Q: What surface of the target does this minibinder cover?

A: A mostly helical face of 4-carboxymuconolactone decarboxylase from Pseudomonadota, with many charged side chains and some hydrophobic patches. The structures and the direction of every binding change are computed, with no measurement to confirm them.

Q: The target sequence is MKDAMERGLAVFEQLRGAERARNMADSMTDGKFGASMAALSIDFVFGSVWAREGLDRRARSLVTLGILIALRQRDELKNHVRIALTNGLSMGEIEEVMIQASVYAGFPAAHTASNAAAEVLEALEIERGSAVNGR

The starting binder is DENLRLLRDPAGREAMARRVRESGKPPKLSRDAFRKLKLLAENAFDDETRRNAREIFEAAADAGQFTGESLRFRLDYII

Folding the sequences together gives this model.
Amino acid sequence: MKDAMERGLAVFEQLRGAERARNMADSMTDGKFGASMAALSIDFVFGSVWAREGLDRRARSLVTLGILIALRQRDELKNHVRIALTNGLSMGEIEEVMIQASVYAGFPAAHTASNAAAEVLEALEIERGSAVNGR
Amino acid sequence: DENLRLLRDPAGREAMARRVRESGKPPKLSRDAFRKLKLLAENAFDDETRRNAREIFEAAADAGQFTGESLRFRLDYII
């Protein structure tokens, strides 16, 4: 429990960055509605599932992207596009996930997902200048 | 559009945010600059880039430049 919480915050930071990890850690203890769910997510989702060695992080991202496309969870999908890039998937590989999902989750779900991913990629292009565009 | 150029440069974004902090006044944004600012504020990877973009966006919103627009801050807490 204690080890899983510490591990979960470290994994979350590796996936989402220091500022978001700090904000999440603060929200776990702020006594507001949602604090318990935040703590459970750090302990279980990141500390107990993402931390497992049976699939590497790249593979876990592939699975997660497919599920979020099918469930049409736009914001969560955008978050996991960023995480997938952090875990080493290329922009081309993320596009292949959309193409694959079109067969099994339906073309409209895959198209919506592609549009959401495009927003993340445009932000990355702006953030880093034109150097990231198509490379 | 100078603001579009500044938004693509880390020093430009920092300078824009600093000017907002020091003067309390946002830059006058075109619709396109505002859209790109919102993309950075919601989606940027880099913590400083996202923080600077949010600060500039909130100042422009407080000044009434693009009414009805808001940031989706819950994106920080989703899993």

Swaps are always in the binder, and the partners they touch are the target's. What comes of R13W, R72Y and D76L?

A: R13 hydrogen-bonds to the backbone of E127, while R72 and D76 form salt bridges with D75 and R20, respectively. A large loss is predicted, with no reliable pose. Removing these charged links together may be too costly.

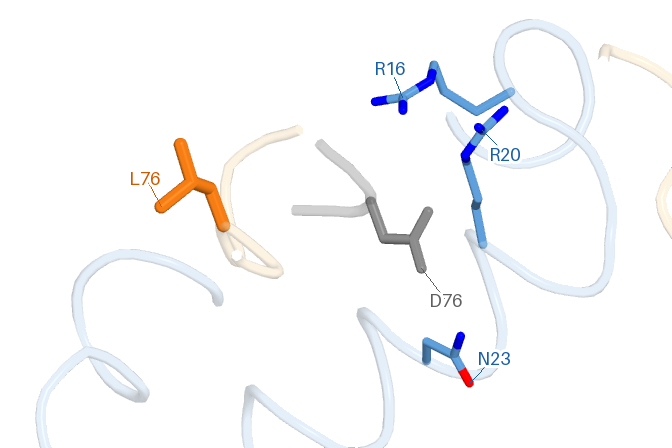
D76L, overlaid on the earlier pose near R16, R20 and N23, with the old side chain gray, the new one orange and target residues blue. Only one of the repeated predictions is pictured each time, with dashes for its possible hydrogen bonds; the text follows the consensus of the predictions, so the two can differ.

Q: What about F45L, R51Q and I78P?

A: F45 rests against R82, L85 and L124, R51 pairs with E19, and I78 contacts R16, D75 and N79. The variant is predicted to be neutral and is not kept. Leucine retains R82 and L124, while glutamine and proline only graze the target. New backbone hydrogen bonds elsewhere may compensate.

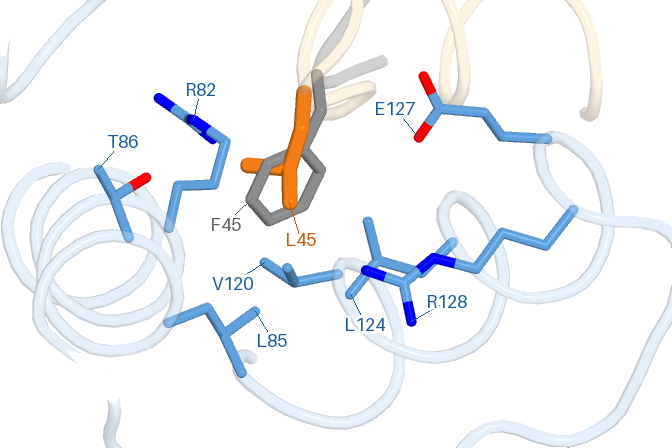
F45L beside target R82, L85 and L124.

Q: And N43D, D47H and D76S?

A: N43 hydrogen-bonds to K78 and R82, D47 to the backbone of E19, and D76 pairs with R20. This is predicted to be strongly deleterious, leaving the binder's placement uncertain. Losing the R20 salt bridge is again a possible cause.

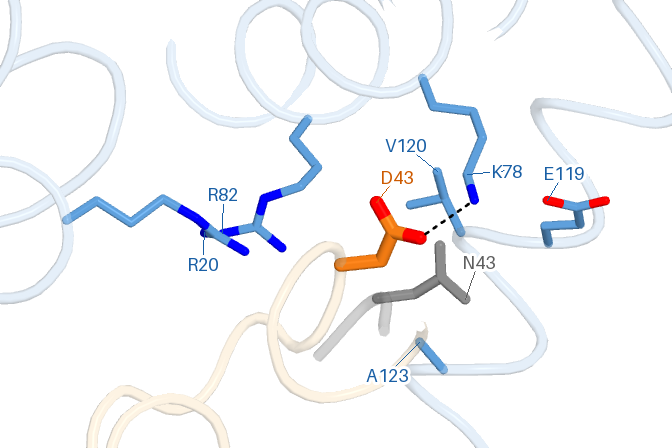
N43D near target K78, R82 and E119.

Q: How do T49D, R51Q and I78F fare?

A: T49 lies against E127, R51 against E19, and I78 against D75 and N79. They are predicted to destabilize the complex severely, and no clear pose emerges. Since R51Q appears in a neutral variant, likelier causes are an acid beside E127 or a bulky ring at binder position 78.

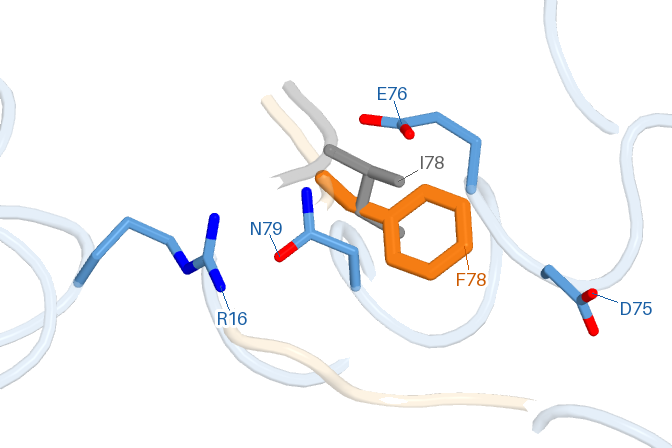
I78F near target R16, D75 and N79.

Q: What happens with R50K and I79F?

A: R50 pairs with E19 and leans on R20. The terminal I79 nestles against S41, V45 and F46. The pair is predicted to diminish binding. Lysine loses the salt bridge but stays near the positive R20, and phenylalanine shifts to E76, perhaps fitting the hydrophobic patch poorly.

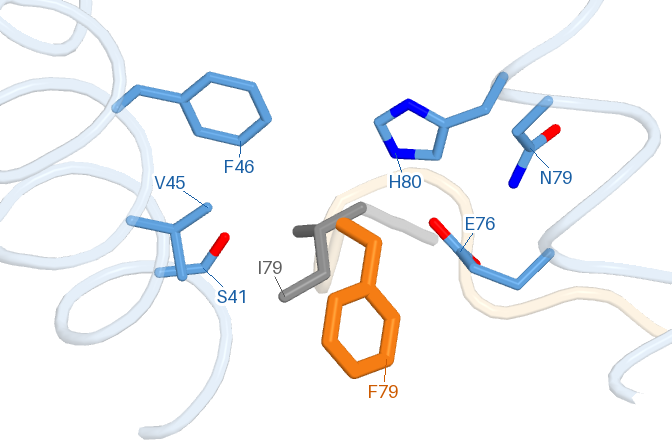
I79F with target V45, F46 and E76.

Q: And L40M with I78D?

A: L40 covers I126 and E127, and I78 sits against D75 and N79. The result is a large predicted loss, without a dependable pose. Aspartate could be repelled by target D75 and E76, and methionine may fit less snugly than leucine.

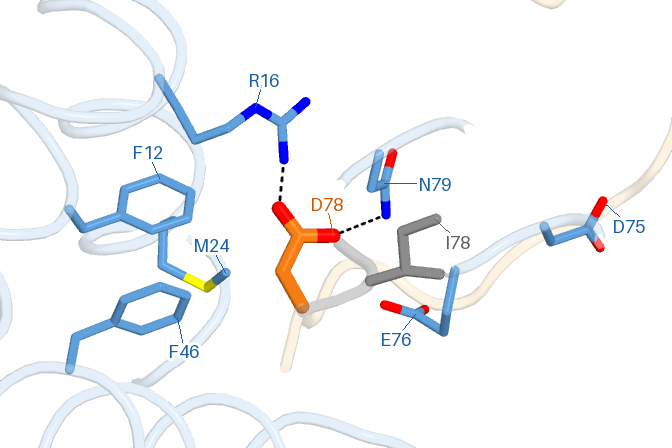
I78D near target D75, E76 and N79.

Q: What do R8Q, L39F and E42R do?

A: R8 touches G129, L39 lies on E119 and E122, and E42 just brushes R20 and R82. Predicted binding falls steeply, and the binder cannot be placed reliably. The ring may crowd the target helix, or the new arginine may repel the target's arginines.

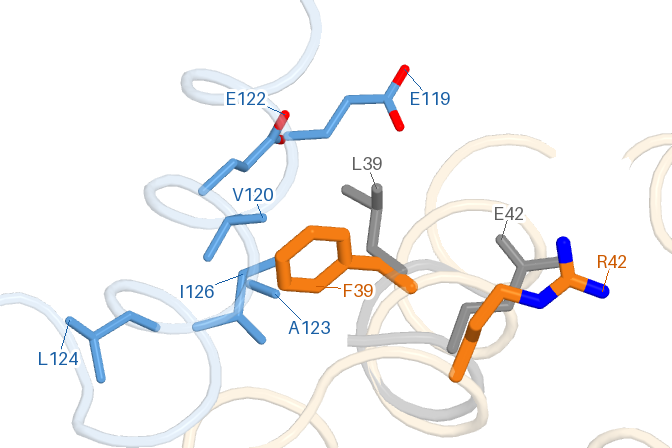
L39F and E42R overlaid on the earlier pose near target E119, E122 and I126.

Q: How about L39W with L40R?

A: Together these leucines cover E119, E122, I126 and E127. The swaps are predicted to be highly deleterious, with no settled binding mode. Larger side chains may not fit where the binder and target helices meet.

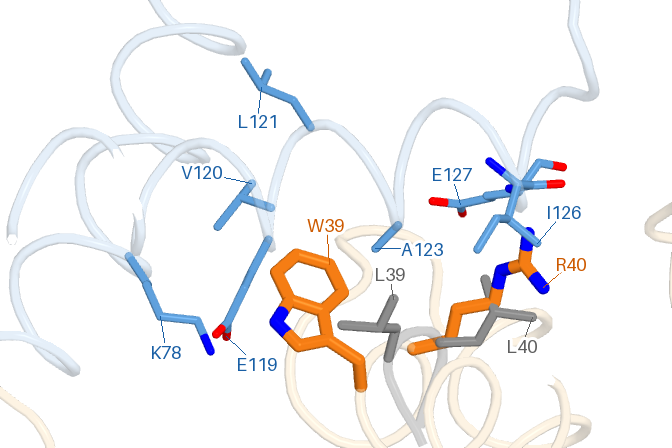
L39W and L40R overlaid on the earlier pose near target E119, I126 and E127.

Q: What of N43D with Y77H?

A: N43 hydrogen-bonds to K78 and R82, and Y77 rests on N23 and M24. This variant is predicted to boost binding and becomes the working design. D43 forms salt bridges with K78 and R82, despite the nearby E119, and H77 hydrogen-bonds to S27. Either could help, and the earlier loss involving N43D now points toward D47H or D76S.

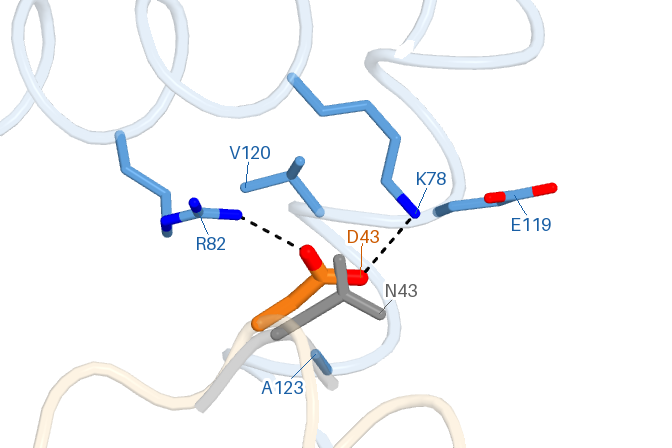
N43D among target K78, R82, E119 and V120.

Q: From there, what about D43H, D46E and T67S?

A: D43 pairs with K78 and R82, D46 binds E127 through its backbone, and T67 has no lasting contact. The set is predicted to be beneficial, and all three carry forward. H43 lies against K78 and V120 and hydrogen-bonds to R82, while E46 adds packing on E127. Better packing and less repulsion from E119 may outweigh the lost salt bridges.

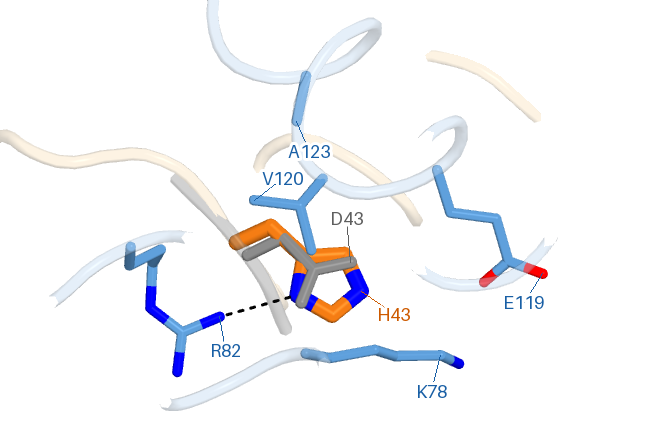
D43H among target K78, R82 and V120.

Q: And R13E with E46D?

A: R13 and E46 both hydrogen-bond to E127. A large loss is predicted, and the pose becomes uncertain. Earlier designs accommodate D46, so reversing the charge of R13 beside an acidic residue is the likelier cause.

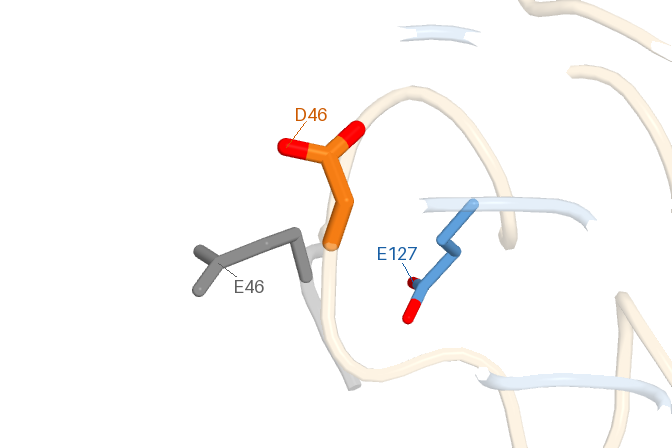
E46D beside target E127.

Q: How do L40N and D76E turn out?

A: L40 covers I126 and E127, and D76 now engages N23 as well as R20. They are predicted to diminish binding sharply, leaving no convincing pose. Asparagine gives up hydrophobic surface, while glutamate keeps the charge but may reach too far.

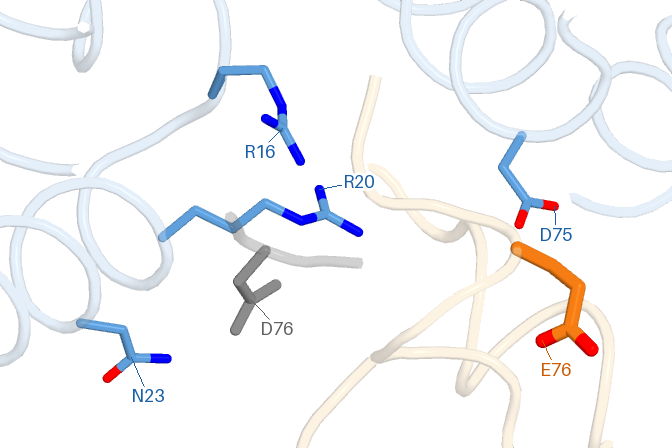
D76E overlaid on the earlier pose near target R20 and N23.

Q: What follows from D32E, T49S and R50L?

A: D32 has no persistent partner, T49 now both hydrogen-bonds to and rests on E127, and R50 contacts E19 and R20. The variant is predicted to destabilize the complex greatly, with its orientation unresolved. Threonine's methyl group may matter, though no swap is isolated here.

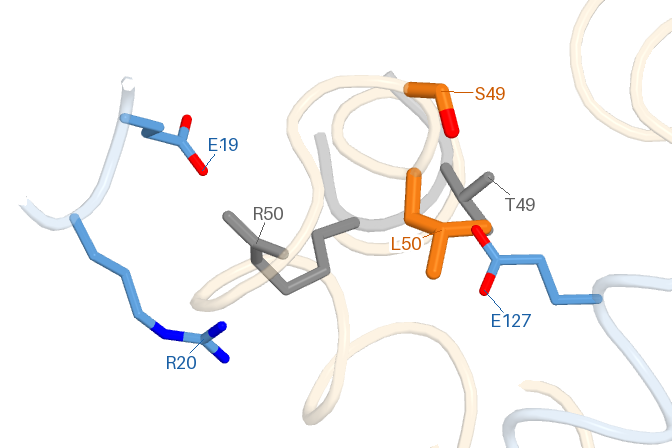
R50L and T49S overlaid on the earlier pose near target E19, R20 and E127.

Q: And R50Q with I79L?

A: R50 pairs with E19 and lies on R20, and I79 touches F46. This is a predicted loss. Q50 still contacts E19 and R20, but L79 leaves F46 for E76. Phenylalanine makes the same move, suggesting that isoleucine's shape suits this patch.

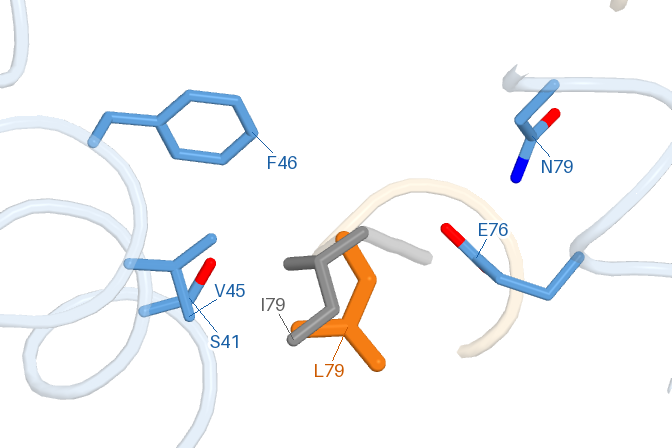
I79L with target F46 and E76.

Q: What about L40H and R51L?

A: L40 sits on I126 and E127, and R51 forms a salt bridge with E19. The pair is predicted to be very deleterious, giving no trustworthy pose. Every variant replacing L40 fares similarly, which suggests that leucine matters, although it never changes alone.

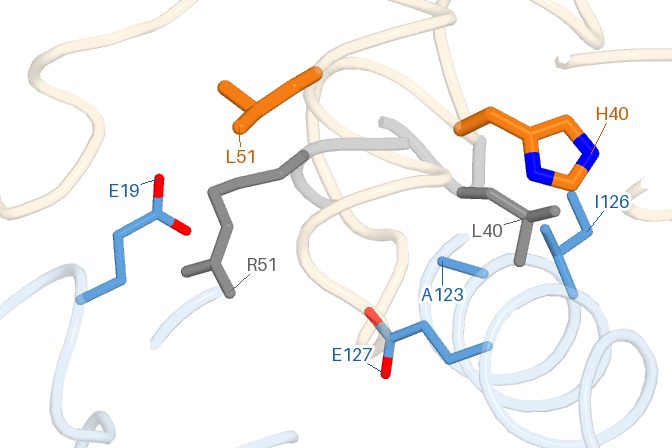
L40H and R51L near target E19, I126 and E127.

Q: How does K36Q with R50L fare?

A: K36 pairs with E122 and touches I126, while R50 pairs with E19 but sits near the like-charged R20. The variant is predicted to stabilize the complex and becomes the working design. Both salt bridges go, yet Q36 keeps I126 and L50 lies against E19 and R20. Relieving repulsion while preserving packing may help. The earlier loss involving R50L thus more likely reflects T49S or D32E.

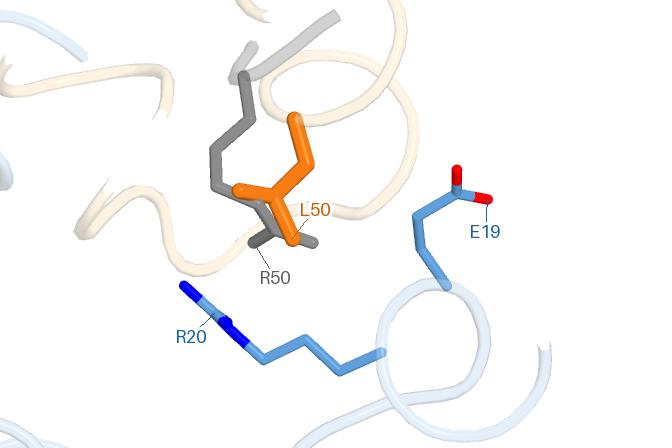
R50L against target E19 and R20.

Q: And F45W with R51M?

A: F45 fits against R82, L85 and L124, and R51 pairs with E19. Predicted binding drops heavily, and no pose is well supported. Tryptophan may be too large for a site that accepts leucine, and the lost salt bridge could contribute.

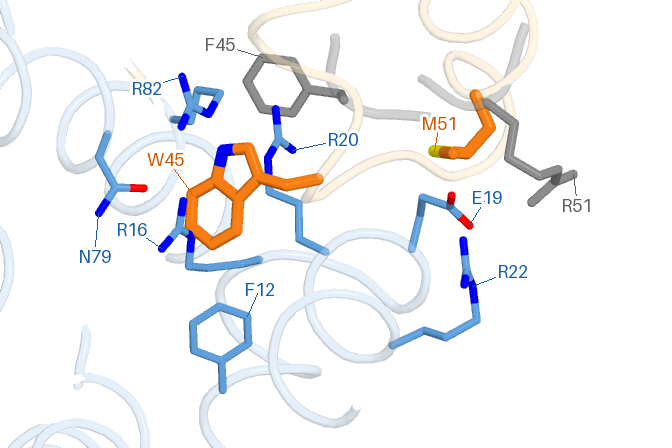
F45W and R51M overlaid on the earlier pose near target E19, R20 and R82.

Q: Which design is best overall?

A: The one carrying K36Q, N43H, D46E, R50L, T67S and Y77H, a large predicted gain over the start with a confidently modelled interface.

Its sequence is DENLRLLRDPAGREAMARRVRESGKPPKLSRDAFRQLKLLAEHAFEDETLRNAREIFEAAADAGQFSGESLRFRLDHII

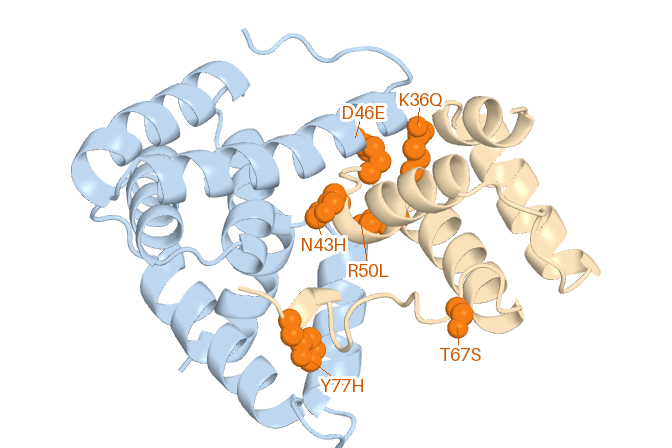
The final complex, with the target pale blue, the binder pale orange and side chains that differ from the start as orange spheres.

Q: What does this target want from a binder?

A: Along the target helix ending at E127, the predictions favor leucines at binder positions 39 and 40, phenylalanine at 45, and R13, E46 and T49 around E127. Histidine at 43 suits target K78, R82 and V120. Near target E19 and R20, they favor leucine at 50, with D47 and R51 retained. In the binder's tail, they favor aspartate at 76 for target R20, histidine at 77 for target S27, and isoleucine at 79 for target F46.

They disfavor variants that add bulk at binder positions 39, 45 or 78, place acids at 13, 49 or 78, or replace L40, D76 or I79. Because the swaps come in groups, each of these preferences is an inference.